The target is a 4Fe-4S domain-containing protein, and the sequence used here may represent just one domain of it.

Target sequence: MDIMEIVAGLMELSARTAPKASGQDYVESKILTGDILDQLADEMAKFGQEVKKVNFDRDGNNVRNSDAVLLLSLKEPRDAGLNCGACGYEDCASYRSAGKKEGPEFKGPICAWRLLDLGIALGSAVKTASILNADNRIMYRVGVVARKMGLIEGDIVVGIPISATGKSIYFDRKN

The site is largely helical, and the binder set against it is a 73-residue helical minibinder.

Starting binder: GRDKEFDRLFKKLMENGNVQQLHFIAIIAAQRYFRYKNSPDDSEENKERIEQYRDQAIEAVEKALKKYRQQQQ

Most of the site lies near the target's N-terminus, where hydrophobic Met1, Ile3, Ile6, Val7, Leu10 and Leu13 sit alongside Gly9 and the polar or charged Glu12, Ser14, Arg16 and Thr17. A later helical segment adds Thr128, Ile131 and Leu132. All structures and effects on binding described here are inferred by computation, not measured. Each step modifies the reference, meaning the best design so far.

The first step, Ala26→Gly in the binder's second helix, is favored by the calculation. The starting design cannot be placed reliably on the target, whereas the variant can, with Gly26 just grazing target Leu10. Glycine usually costs a helix some stability, so the gain suggests that even a methyl group obstructs a close approach here. This variant becomes the reference.

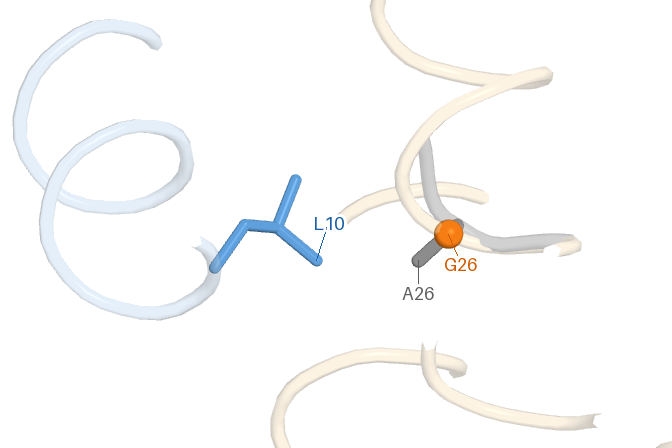
Ala26→Gly beside target Leu10, with the old side chain in gray, the new one in orange and target residues in blue. These views use one predicted model apiece and draw its polar contacts as dashes; some don't hold up in repeat predictions, and the text doesn't count them.

Tyr68→Trp, in the third helix, leaves the ranking essentially unchanged. Tyrosine lies against target Arg16 and Thr17 and hydrogen-bonds to the Arg16 backbone. Tryptophan keeps the packing without the hydrogen bond, so the ring's contact may matter more than the hydroxyl. The reference keeps Tyr68.

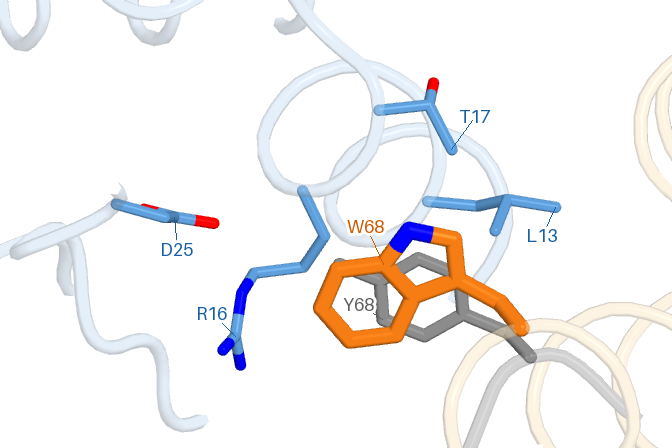
Tyr68→Trp with target Leu13, Arg16, Thr17 and Asp25.

With Val61→Trp, also in the third helix, the design ranks lower. Valine nestles against target Gly9 and Leu10, where the glycine's lack of a side chain lets the binder come close. Tryptophan yields no dependable model of the complex, probably because its large ring does not fit that space. Val61 stays.

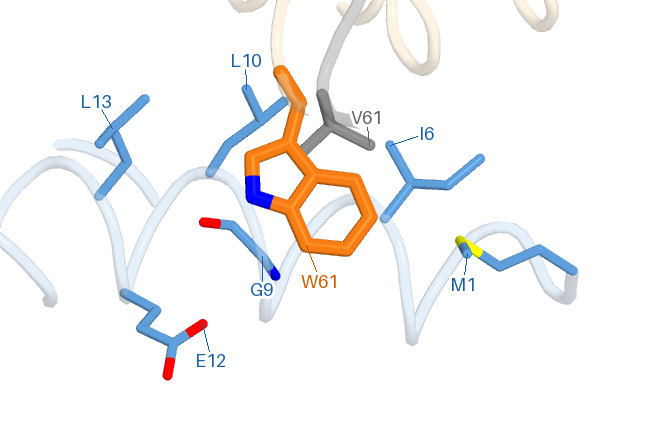
Val61→Trp among target Met1, Ile6, Gly9, Leu10, Glu12 and Leu13.

Ala64→Asp, a turn further along, is disfavored. Alanine rests on target Leu13, and with aspartate the binder's placement becomes uncertain. A likely reason is the cost of stripping water from a carboxylate to press it against leucine. The substitution is dropped.

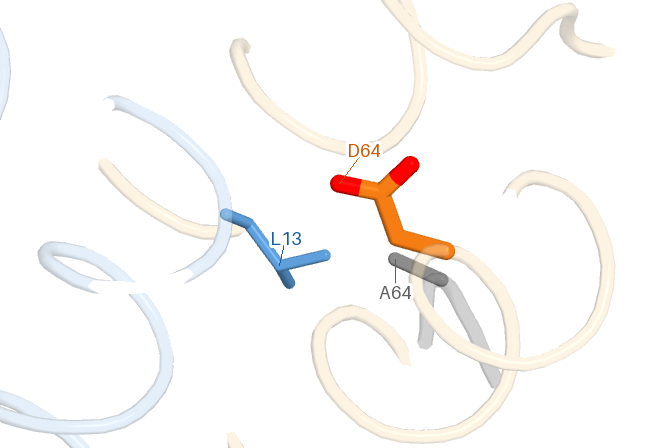
Ala64→Asp next to target Leu13.

The next step combines Phe34→Met in the second helix with Glu62→Leu, Leu65→Arg and Lys67→Leu in the third, and it ranks higher. Phe34 contacts target Ile3, Met4 and Val7, while the flexible methionine keeps Ile3 and trades the others for Leu132. Glu62 lies against target Met1, which Leu62 only brushes. At binder position 65, leucine's contact with target Leu13 gives way to a salt bridge between arginine and target Glu12. Position 67 has no lasting contact with either side chain. The charge pair and the reach to Leu132 are both plausible contributors, but this step cannot separate them. All four substitutions enter the reference.

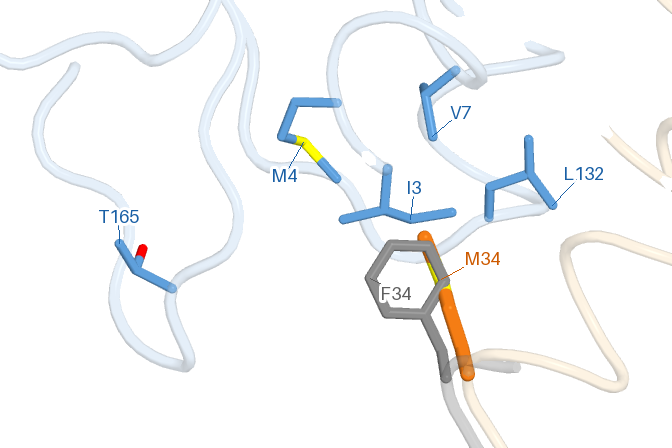
Phe34→Met with target Ile3, Met4, Val7, Leu132 and Thr165.

His23→Ile, in the second helix, is strongly favored. Histidine contacts target Leu10, Leu13 and Ser14, making hydrogen bonds to Ser14 and the Leu10 backbone. Isoleucine gives up those bonds and settles against Leu13 and Thr17. Contacts also appear elsewhere: binder Gln20 hydrogen-bonds to target Thr17, Ala57 meets target Ile6, and Arg65 leans on target Leu13. A compact hydrophobic side chain seems to let both helices seat better, whereas histidine's hydrogen bonds may not repay the burial of a polar ring. Ile23 is carried forward.

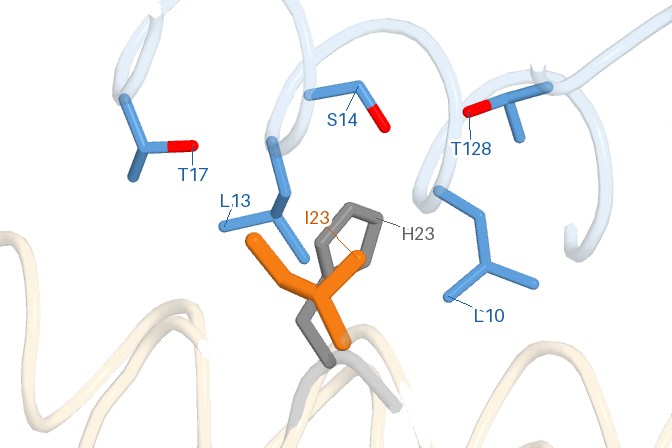
His23→Ile with target Leu10, Leu13, Ser14, Thr17 and Thr128.

Made together, Ala30→Leu, Tyr33→Phe, Asn38→Asp and Arg65→Asn rank far lower. In the second helix, Ala30 only skims target Leu10 and Leu132, while leucine presses on Ile6, Val7 and Leu132. Both rings at position 33 contact target Ile3, and neither residue at 38 engages the target steadily. Asn65 still meets target Leu13, although a neutral amide cannot form a salt bridge. Crowding at 30 or the lost charge at 65 could contribute, and binder Ala57 does lose touch with target Ile6, but no single substitution can be blamed. None is kept.

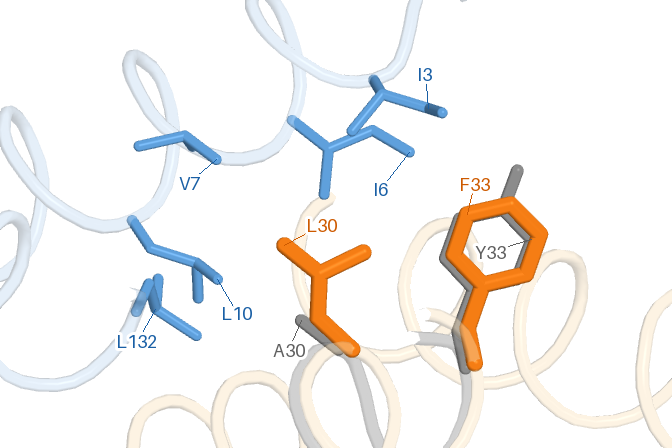
Ala30→Leu and Tyr33→Phe with target Ile3, Ile6, Val7, Leu10 and Leu132.

Ile23→Val comes out about level with the reference. The shorter side chain holds on to target Leu13 but no longer reaches Thr17. Binder Gln20 also loses its hydrogen bond to that threonine, while binder Val19 comes into contact with it, perhaps compensating. Either branched hydrophobic residue appears acceptable, and Ile23 remains.

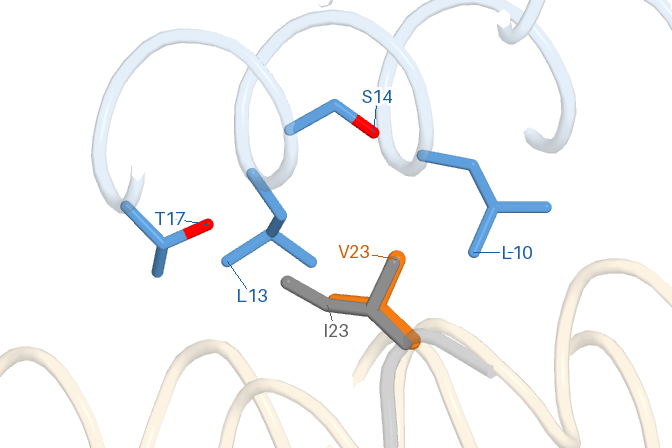
Ile23→Val with target Leu10, Leu13, Ser14 and Thr17.

In the third helix, Ile58→Val makes no appreciable difference. Both side chains sit against target Met1 and Ile6, suggesting that isoleucine's extra carbon adds little. The reference is unchanged.

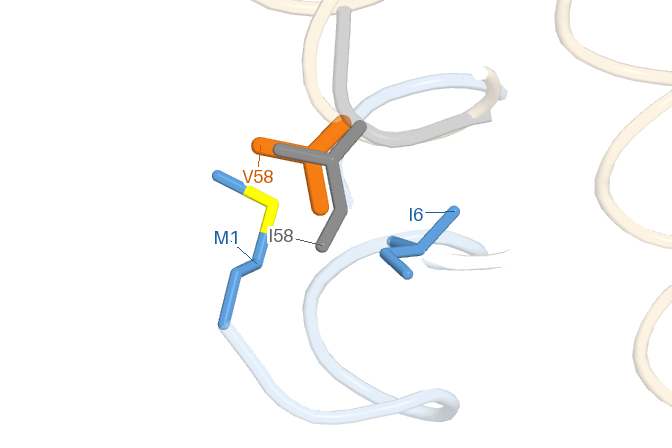
Ile58→Val beside target Met1 and Ile6.

Ile58→Ala shortens the same side chain further and ranks higher. Alanine still reaches target Met1 and Ile6, while binder Val61 gains contact with target Gly9 and binder Leu62 with target Met1. Since valine is neutral, the benefit may require removing the branch next to the backbone, allowing the helix to lie closer. Alanine also suits a helix better than either branched residue. Ala58 joins the reference.

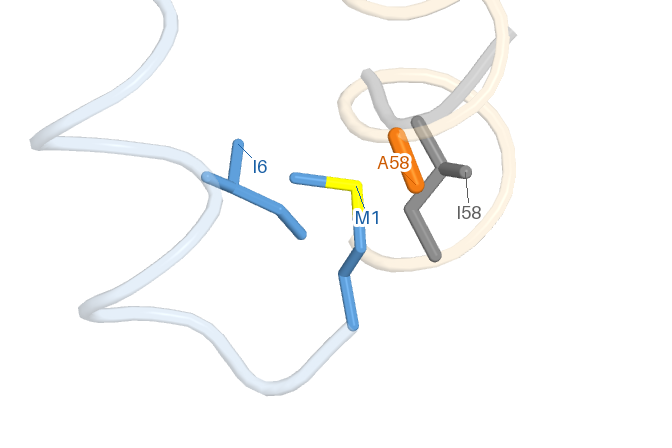
Ile58→Ala beside target Met1 and Ile6.

Tyr33→Met, in the second helix, is disfavored by the calculation. Both residues contact target Ile3, so the contacts alone do not explain the result. A broad, rigid ring may cover that isoleucine better than a flexible chain does. Tyr33 is retained.

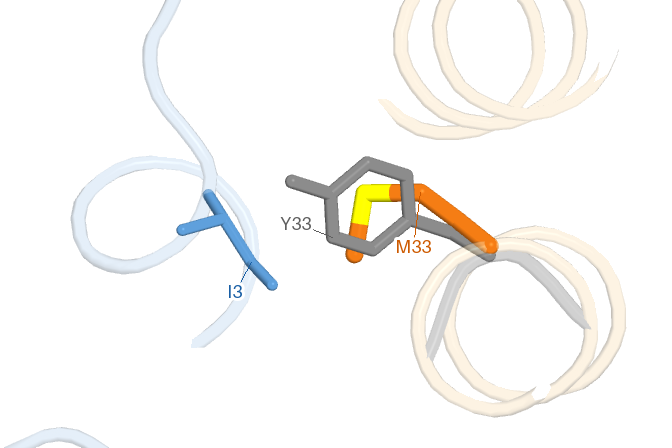
Tyr33→Met next to target Ile3.

Tyr68→Trp, repeated on the current reference, again ranks about the same. Tryptophan stays against target Arg16 but loses the backbone hydrogen bond and the Thr17 contact, and binder Arg65 slips off target Leu13. Why these losses cost so little is unclear from the contacts. Tyrosine stays in place.

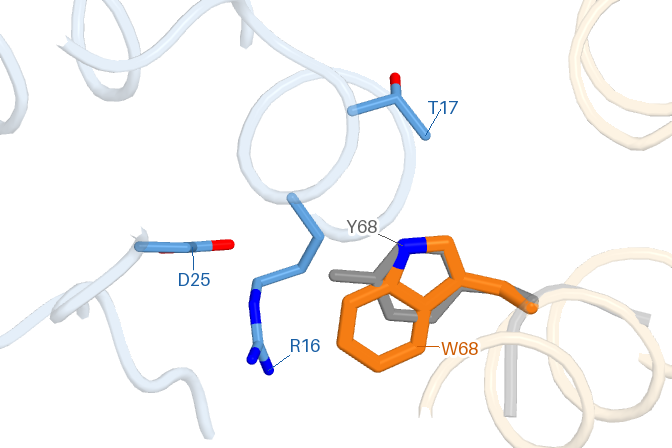
Tyr68→Trp with target Arg16, Thr17 and Asp25.

Arg65→Glu reverses a charge, and the design ranks lower. Both side chains lie against target Leu13, but arginine's salt bridge to target Glu12 is replaced by two negative charges close together. With the packing preserved and nothing else substituted, electrostatics is the likeliest cause. The reference keeps Arg65.

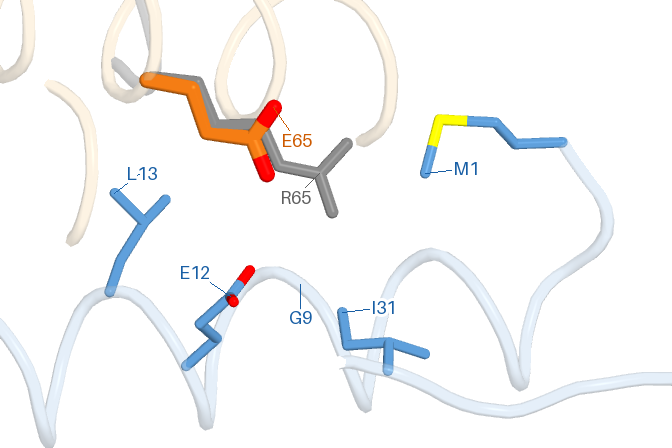
Arg65→Glu with target Met1, Gly9, Glu12, Leu13 and Ile31.

Met14→Ile, in the binder's first helix, is effectively neutral. Neither side chain has a persistent contact with the target, which fits a conservative exchange outside the interface. It is not adopted.

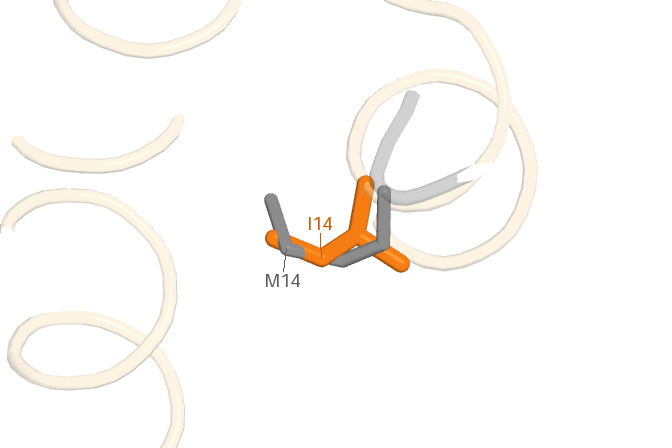
Met14→Ile, with no target residue near enough to be drawn.

Gly26→Trp is strongly disfavored. Glycine makes only glancing contact with target Leu10, and with tryptophan the calculation finds no convincing arrangement of the two proteins. Alanine at this position also leaves the starting design without one. Together, these results suggest that glycine's value lies in the room it leaves, and Gly26 stays.

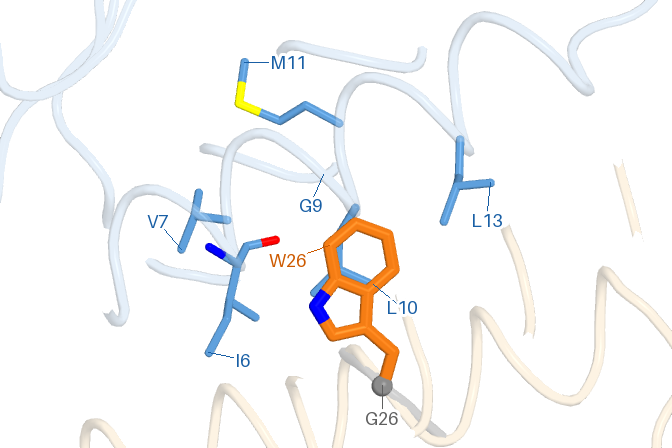
Gly26→Trp laid onto the reference's pose, with target Ile6, Val7, Gly9, Leu10, Met11 and Leu13.

The best design overall carries His23→Ile, Ala26→Gly, Phe34→Met, Ile58→Ala, Glu62→Leu, Leu65→Arg and Lys67→Leu. It ranks far higher than the start, and its interface is predicted with confidence.

Final binder: GRDKEFDRLFKKLMENGNVQQLIFIGIIAAQRYMRYKNSPDDSEENKERIEQYRDQAAEAVLKARKLYRQQQQ

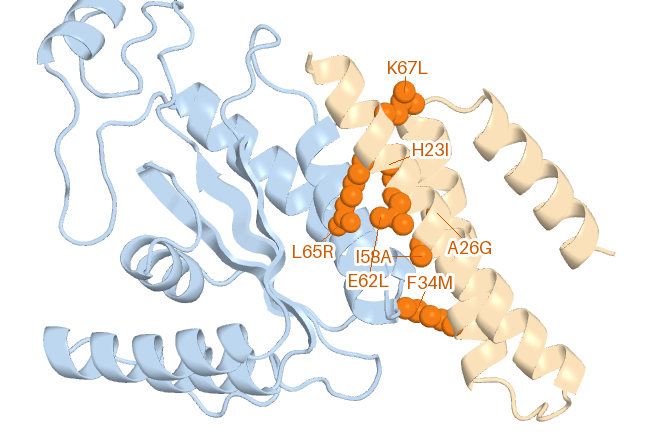
The whole final complex, with the target in pale blue, the binder in pale orange and side chains that differ from the start as orange spheres.

Against this target, the predictions favor a binder whose second and third helices lie close to a mostly hydrophobic surface, with small side chains at the center. Gly26 leaves room at target Leu10, Val61 fits against target Gly9 and Leu10, and Ala64 covers target Leu13. Ala57 and Ala58 meet target Ile6, and Ala30 meets target Leu132, though position 57 is never varied and 30 never alone.

Around this center, the predictions favor isoleucine or valine at binder position 23 against target Leu13, tyrosine over methionine at 33 against target Ile3, and arginine over glutamate at 65 opposite target Glu12. Either tyrosine or tryptophan serves at 68 beside target Arg16. Other modelled contacts, not tested individually, join binder Gln20 to target Thr17, Ile27 to target Leu10 and Thr128, Gln31 to target Ile131 and Leu132, Met34 to target Ile3 and Leu132, and Leu62 to target Met1.

For better predicted binding, the choices to avoid are added bulk at binder positions 26 and 61, a β-branched side chain at 58, histidine at 23, and negative charge at 64 or 65.